# Minibinder variants against 7-methyl-GTP pyrophosphatase

The target was 7-methyl-GTP pyrophosphatase from Aliivibrio fischeri.

Target sequence: MQSKLILASTSPFRKEILSKIQLDFDAISPVCDETPLKNESPINLVTRLAETKANSCGIEDPNYLIIGSDQVCVINEKIVGKPLTREKAVQQLEEASGHKITFYTGLSVFNTTTKQADTICEEFNVYFRQLTRKQIENYVDKEEPFYCAGSFKCEGLGIALFEKLEGKDPNTLIGLPLISLIDMLEKQGLNVL

Starting binder: SLSPKERKEHAEALRHFLEKYLGDPELVREFLEREGDDSPIFQELVEIFFRYLEREGFSVDNGFDEDFKEEIRRKIRRHLASQ

Folding the sequences together gives this model.
């Protein structure tokens, strides 16, 4: 019989993305330390945290597949955090203006029967237009993207900031690589179709 | 440790979160009318909020889970009831 599915996240957006595959799942908030390690690369950080989250839901029983994910935004070779204020959101978008920025998303599926995790990192690139400070201020004042790393919301007015998007799956930009997840679940015997 | 600038930014972020995302505007108004930035409960909520933001490592959206929001609402209600 098929394993039960758990999302190790209570993020509304990750839940919405996962709901697209029309399988029942529970969402559980993982309990773990998300502090980056010293000199940890973006890829190592998100893969480690995705795997840690999948193992941090307090589930020891067999017959579960537990999905963990983590994501960082990189501008000019630096992992950026949430801006929190208008001033910092404007600054962050000025740094992104005219550049490619990259989201690194870790995805892990932990099988509680085999005790093995399958973990990947998927990149998504956002190419920003050349933007004036006034355009940036107008965007920030309309969307108030203060709790988004990168200072933009990918599904709203943020489309006006981009020259192009480049990646396998638009759901990956939001926070969950769904195309890849479907492949990983099927390898574990949980078929979406 | 927090610099004076960081303390102001953190307080502004908590106020913005309470006003825009918590979802109970009367509760928020009553709390903010009684409590300034320097009050112990306000500072406790700042710490809880920023620990949440660090813990999630969240990237591109303003999502706050409902369990977290309800935790904040409950703390505020408990505080106001104890006055």
């Amino acid at each position: 019989m098929q394993s039960k599915l758990i999302l190790a996240s209570t993020s509304p957006f990750r839940k919405e993305i996962l709901s697209k595959i029309q399988l029942d799942f529970d969402a559980i908030s993982p309990v773990c330390d998300e502090t980056p390690l010293k000199n940890e690369s973006p890829i190592n950080l998100v893969t480690r945290l995705a795997e840690t989250k999948a193992n941090s839901c307090g589930i020891e029983d067999p017959n579960y597949l537990i999905i963990g994910s983590d994501q960082v935004c990189v501008i000019n070779e630096k992992i950026v955090g949430k801006p929190l204020t208008r001033e910092k959101a404007v600054q962050q978008l000025e740094e992104a203006s005219g550049h490619k920025i990259t989201f690194y998303t870790g995805l892990s599926v932990f099988n509680t029967t085999t005790k093995q995790a399958d973990t990947i990192c998927e990149e998504f690139n956002v190419y920003f237009r050349q933007l004036t400070r006034k355009q940036i201020e107008n965007y920030v004042d309309k969307e108030e993207p203060f709790y988004c790393a990168g200072s933009f919301k990918c599904e709203g007015l943020g489309i006006a900031l981009f020259e192009k998007l480049e990646g396998k799956d638009p759901n990956t930009l939001i926070g969950l690589p769904l195309i890849s997840l479907i492949d990983m679940l099927e390898k574990q015997g949980l078929n979406v179709l | 440790s927090l610099s004076p600038k960081e303390r102001k930014e953190h307080a502004e972020a908590l106020r913005h979160f309470l006003e825009k995302y918590l979802g109970d505007p009367e509760l928020v108004r009553e709390f903010l009318e009684r409590e300034g930035d320097d009050s112990p409960i306000f500072q406790e909520l700042v710490e809880i909020f920023f620990r949440y933001l660090e813990r999630e490592g969240f990237s591109v959206d303003n999502g706050f889970d409902e369990d977290f929001k309800e935790e904040i609402r409950r703390k505020i209600r408990r505080h106001l009831a104890s006055q």

All structures and binding effects were computed, and none was tested by experiment.

## Step 1: H16V and S59A

In the binder's first helix, H16 packed against target F146 and Y147 and hydrogen-bonded to Y147. In the binder's loop, S59 shared a backbone hydrogen bond with target A149.

The double variant showed about the same predicted binding, so the starting design remained the parent, the best design so far. V16 only grazed the two aromatic rings, while A59 rested against target F13. Binder F17 gained a backbone hydrogen bond to Y147, and binder H10 replaced F50 against target L84. Gains and losses may have offset each other.

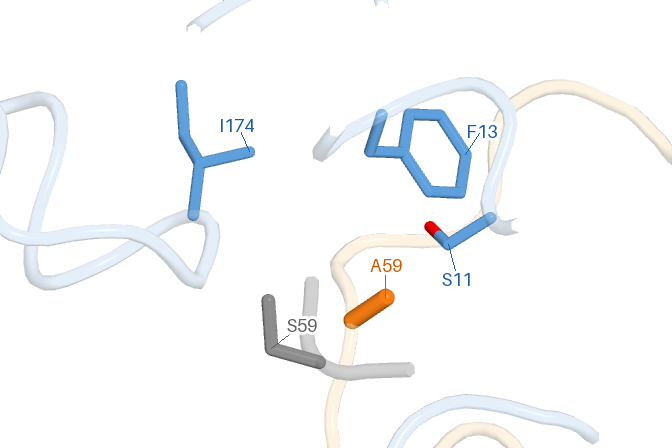
S59A near target S11, F13 and I174, with the old binder laid onto the new pose, the old side chain gray, the new one orange and target residues blue. Throughout, dashed lines are the polar contacts of just the one model drawn; the text follows the consensus of the predictions, so the two can differ.

## Step 2: F58N

Binder F58, in the loop, made only glancing contact with target K82 and A149. With F58N, binding was predicted to be better, and the variant became the parent. N58 packed against V72, on a target strand. The smaller, polar side chain probably settled where the phenyl ring had fitted poorly.

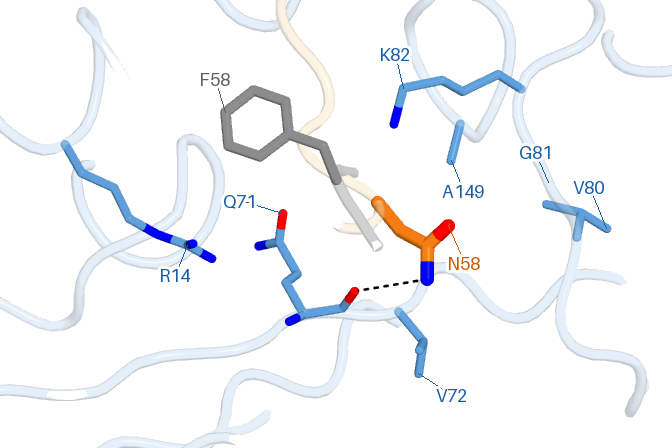
F58N with target V72, K82, A149 and their neighbors.

## Step 3: F64L

Farther along the binder's loop, F64 lay against target Y147. Following F64L, the target was expected to be bound far worse than by the parent, and the mutation was dropped. The variant could not be placed reliably on the target. Leucine is also hydrophobic, so the size and flat face of phenylalanine may have been what suited the tyrosine.

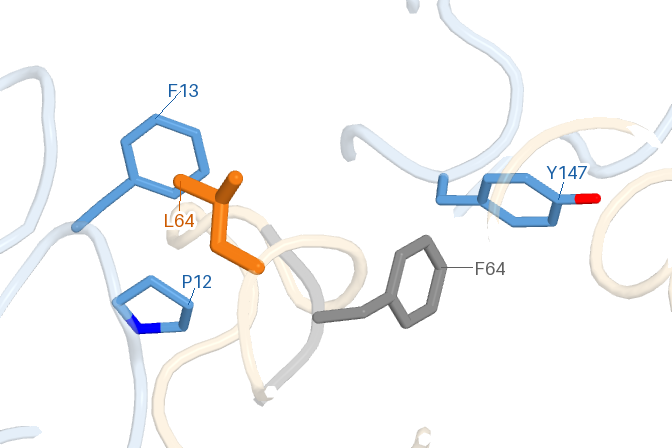
F64L laid onto the parent's pose, beside target P12, F13 and Y147.

## Step 4: N62S

Binder loop residue N62 hydrogen-bonded to the backbone of target Y147 and packed against Y147, C148 and K153. The N62S variant showed essentially unchanged binding in the prediction, and the parent was kept. S62 merely brushed target F13, and binder N58 lost its contact with target V72. Despite its contacts, the amide at position 62 apparently gave little net benefit.

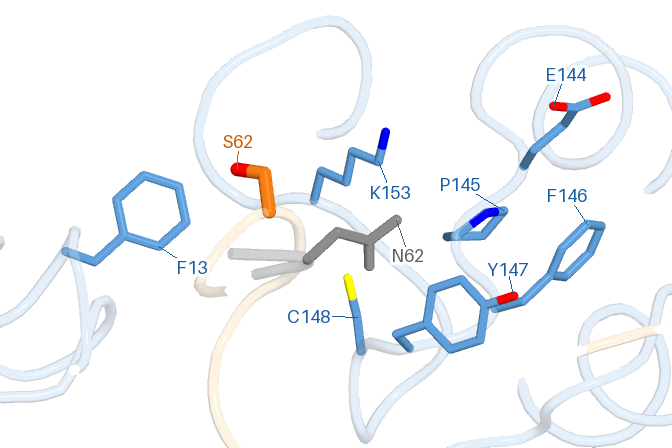
N62S among target residues including F13, Y147, C148 and K153.

## Step 5: Y21A

Y21, in the binder's first helix, also leaned on target Y147. With Y21A, binding was likely to be poorer, so the tyrosine stayed. A21 made no lasting contact with the target, and in the binder's loop N58 left target V72 and N62 stopped packing against Y147. Removing the ring probably opened one side of the enclosure around Y147.

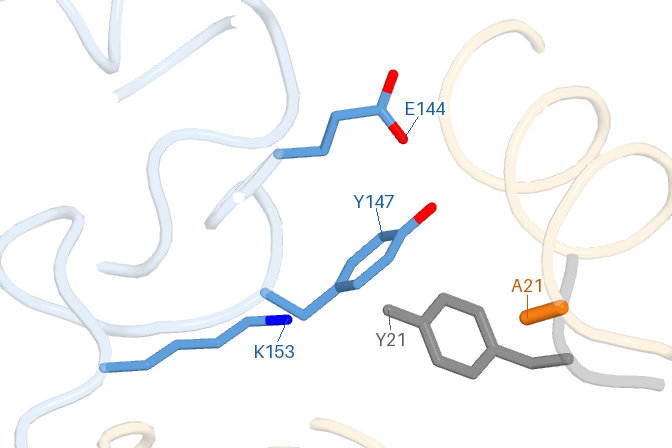
Y21A with target E144, Y147 and K153.

## Step 6: Y21A and R55Q

This step paired Y21A, at the ring that met target Y147, with R55Q in the binder's loop. R55 had hydrogen-bonded to target S29 in the starting design, but in this parent it only skimmed target E34.

Following both mutations, the target was predicted to be bound worse than by the parent, and neither was kept. No dependable model of the complex emerged. Y21A alone had been unfavorable and could account for the result, which left the effect of R55Q unresolved.

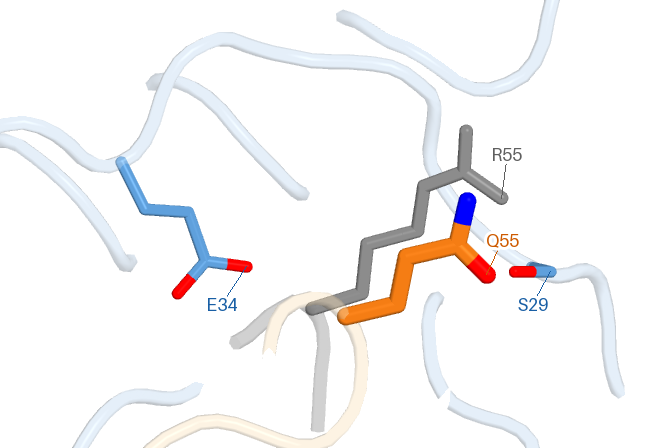
R55Q near target S29 and E34.

## Step 7: R55L

Here binder R55, with its light contact to target E34, was mutated alone. The R55L variant showed poorer computed binding and was set aside. L55 still just reached E34, but binder N58 came away from target V72, and binder D65 lost a hydrogen bond to target T10. A positive side chain may have suited the nearby glutamate and helped to position the loop.

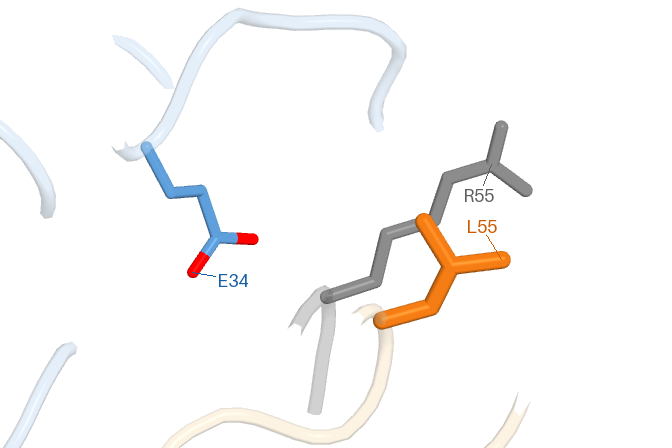
R55L beside target E34.

## Step 8: A13I and F64Y

Both binder positions met target Y147: A13, in the first helix, through a backbone hydrogen bond, and F64, in the loop, through packing. With A13I and F64Y, binding was expected to be far poorer, and the parent stood. The variant's position on the target was too uncertain to read contacts from. The branched isoleucine or the added hydroxyl could have crowded Y147, but this step could not separate them.

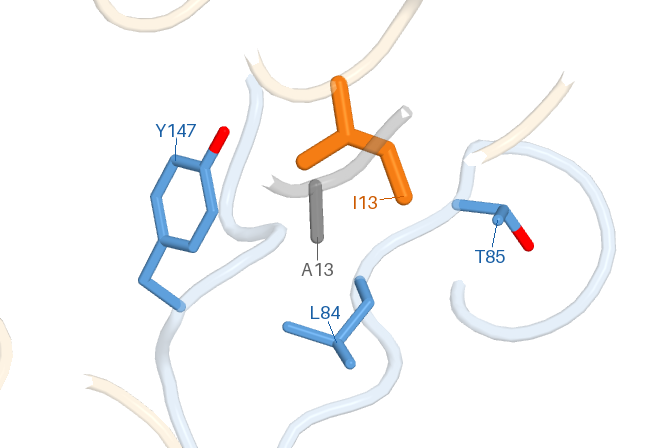
A13I with target L84, T85 and Y147.

## Step 9: V60N

Binder V60, in the loop, packed against F103 on a target strand. Following V60N, the target was predicted to be bound better than by the parent, and the mutation was carried forward.

N60 lay against target F103 and C154, hydrogen-bonded to the backbone of target A149 and F152, and made a backbone hydrogen bond to target Q71. Binder N58, S59 and N62 gained packing against target G81, Q71 and F13, respectively. The amide probably helped by pairing with backbone groups, which a valine side chain cannot do, while preserving the packing.

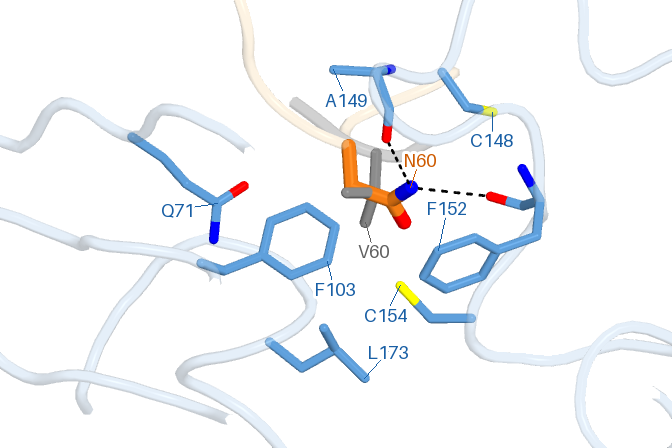
V60N among target residues including Q71, F103, A149, F152 and C154.

## Step 10: F17L

F17, in the binder's first helix, lay at the fringe of target Y147. The F17L variant showed poorer modeled binding and was not kept. L17 touched Y147 just as lightly. Binder N58 lost target G81, while binder R55 gained a hydrogen bond to target S29 and binder D65 met target P12. These changes did not clearly explain the result.

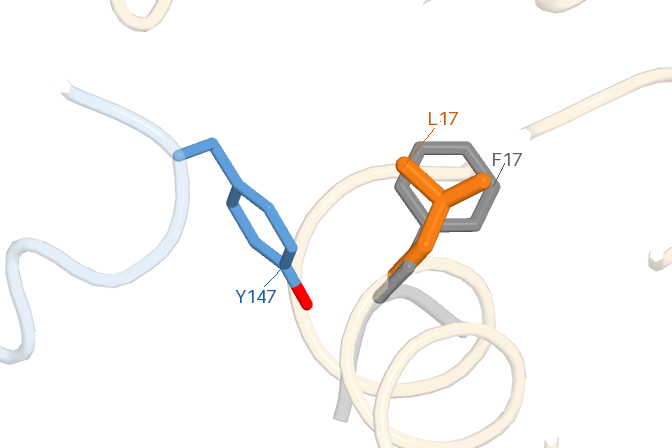
F17L beside target Y147.

## Step 11: G63L

Binder loop residue G63 made faint contact with target P12 and F13. With G63L, binding was likely to be poorer, so the glycine remained. L63 packed against F13, but binder N62 lost its own contact there, and binder S59 parted from target Q71. The loop may have needed glycine's small size or backbone freedom to hold its neighbors in place.

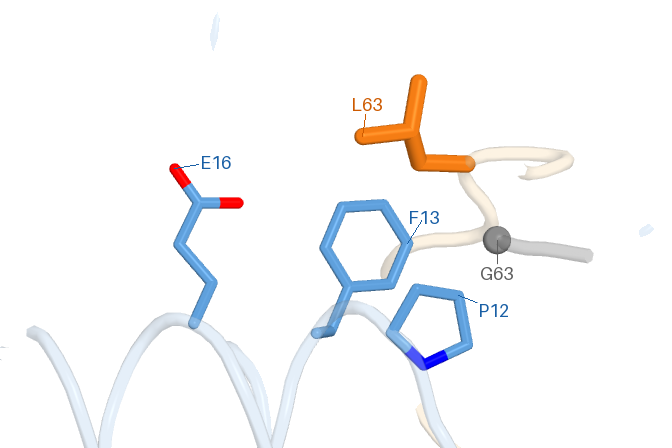
G63L with target P12, F13 and E16.

## Step 12: L53K

L53, in the binder's third helix, packed against target Y147 in this parent. Following L53K, the target was expected to be bound far worse, and the mutation was discarded. The variant had no reliable bound arrangement. Lysine probably brought a charge into the largely nonpolar cluster around Y147, where shedding its water would be costly.

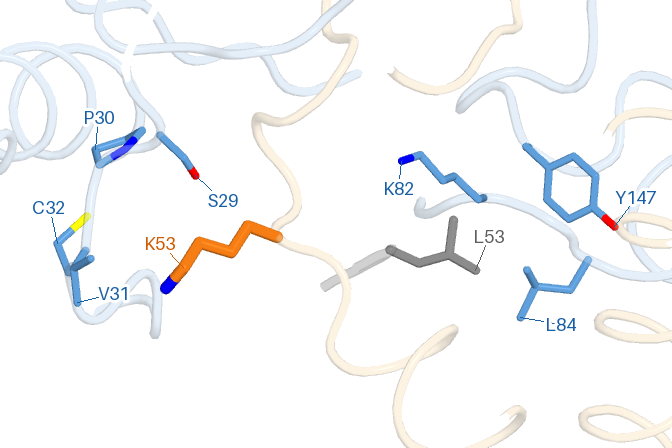
L53K laid onto the parent's pose, with target residues including K82, L84 and Y147.

## Step 13: A13V

Binder A13, with its backbone hydrogen bond to target Y147, was now mutated alone. The A13V variant showed poorer predicted binding, and the alanine stayed. V13 kept the bond and added packing against target L84. However, binder L53 lost Y147, and binder G57 lost a backbone hydrogen bond to target K82. Extra bulk may have wedged the surfaces apart, a reading also consistent with the A13I double variant.

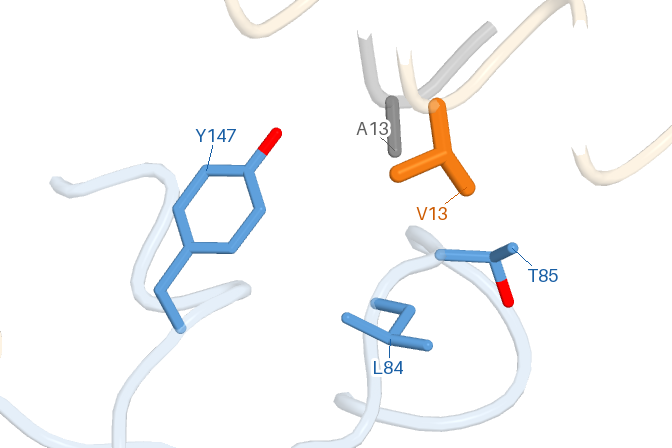
A13V with target L84, T85 and Y147.

## Step 14: F50M

F50, in the binder's third helix, rested on target L84. With F50M, binding was computed to be better, and this variant became the parent.

M50 kept the L84 contact. Binder E56 gained a salt bridge to target R14 and a backbone hydrogen bond to target E34, though it also approached that glutamate's like charge. Binder G57 lost its bond to target K82, and binder N58 its packing against target G81. Flexible methionine may have covered L84 while letting the loop resettle.

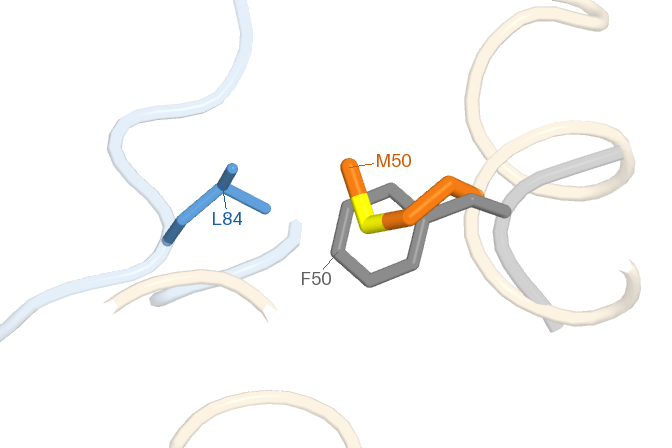
F50M beside target L84.

## Step 15: D65M

Binder loop residue D65 packed against target T10 and hydrogen-bonded to it. Following D65M, the target was predicted to be bound far worse than by the parent, which was retained.

M65 lay against target P12 instead. Binder E56 lost its bonds to target R14 and E34, and binder Y21 lost a hydrogen bond to target K153. New contacts from binder E9, A13 and G57 evidently did not compensate. The aspartate probably pinned this end of the loop through a polar interaction that methionine could not replace.

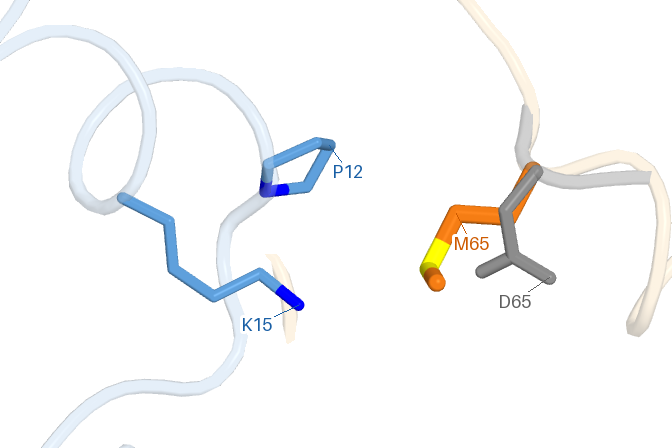
D65M near target P12 and K15, with the old binder laid onto the new pose.

## Step 16: L14F and N62G

L14, in the binder's first helix, had no persistent target contact, while binder loop residue N62 packed against target Y147 and C148. The double variant showed better predicted binding and became the parent.

F14 likewise stayed off the target, and G62 only grazed target F13, Y147 and C148, so the contacts did not explain the gain. Phenylalanine may have improved packing within the binder, or glycine may have relaxed the loop. Neither mutation was tested alone.

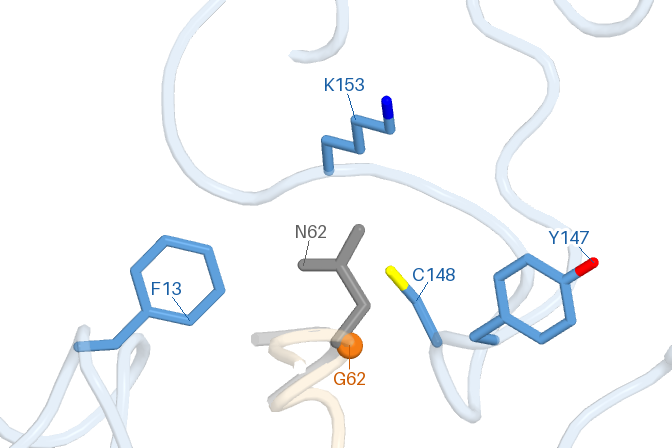
N62G with target F13, Y147, C148 and K153.

## Step 17: F17W and K20L

In the binder's first helix, F17 made a backbone hydrogen bond to target Y147, and K20 formed a salt bridge with target E144. With F17W and K20L, binding was expected to be far poorer, and both were dropped.

W17 kept the bond and packed against Y147, while L20 touched E144 without pairing its charge. Binder H16 lost its packing against both residues and its hydrogen bond to Y147, although binder L53 and N58 gained contacts elsewhere. The missing salt bridge, displacement of H16 by the large indole, or both could have been responsible.

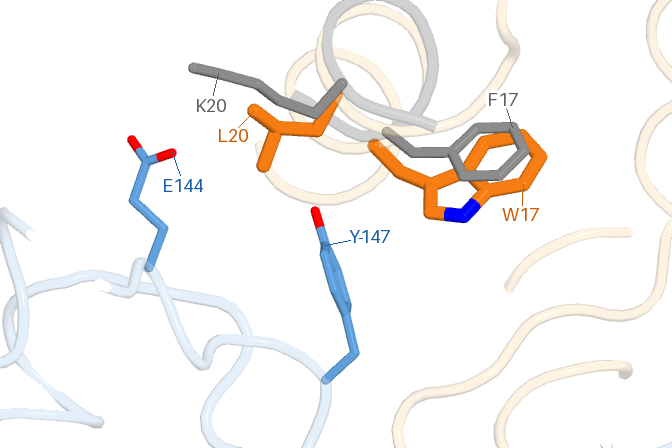
F17W and K20L with target E144 and Y147.

## The final design

The best design came from step 16 and carried L14F, F50M, F58N, V60N and N62G. It was predicted to bind far better than the start, and its interface was modeled with confidence.

Final binder: SLSPKERKEHAEAFRHFLEKYLGDPELVREFLEREGDDSPIFQELVEIFMRYLEREGNSNDGGFDEDFKEEIRRKIRRHLASQ

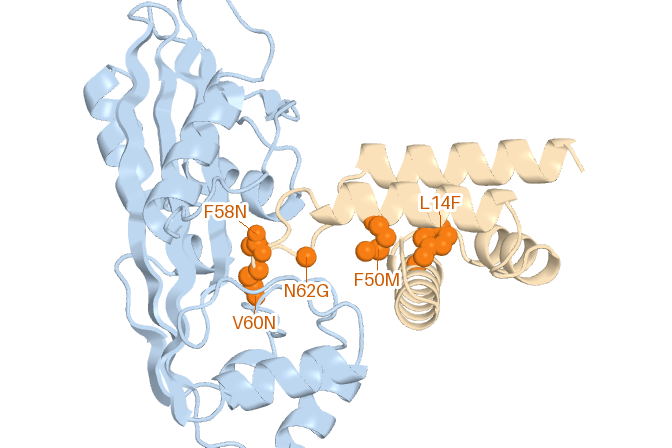
The final complex, with the target pale blue, the binder pale orange and the side chains that differ from the start as orange spheres.

## What the predictions favored

The predictions favored a close-fitting enclosure for target Y147, built from binder H16, Y21, F49, L53 and F64. They preferred aromatic residues at binder positions 17, 21 and 64, a nonpolar one at 53 and a small one at 13. Nearby, binder E9 and K20 paired with target K88 and E144, and methionine at binder position 50 covered target L84.

In the binder's loop, polar side chains often did better than hydrophobic ones. Asparagine suited positions 58 and 60, where the final model combined packing with hydrogen bonds to the target's backbone. Aspartate at 65 held target T10, while arginine at 55 and glycine at 63 each outranked leucine. Position 62 tolerated small residues.

The changes to avoid were added bulk at binder positions 13 and 63, lysine at 53, loss of the rings around Y147, hydrophobic replacements at 55 and 65, and F17W combined with K20L.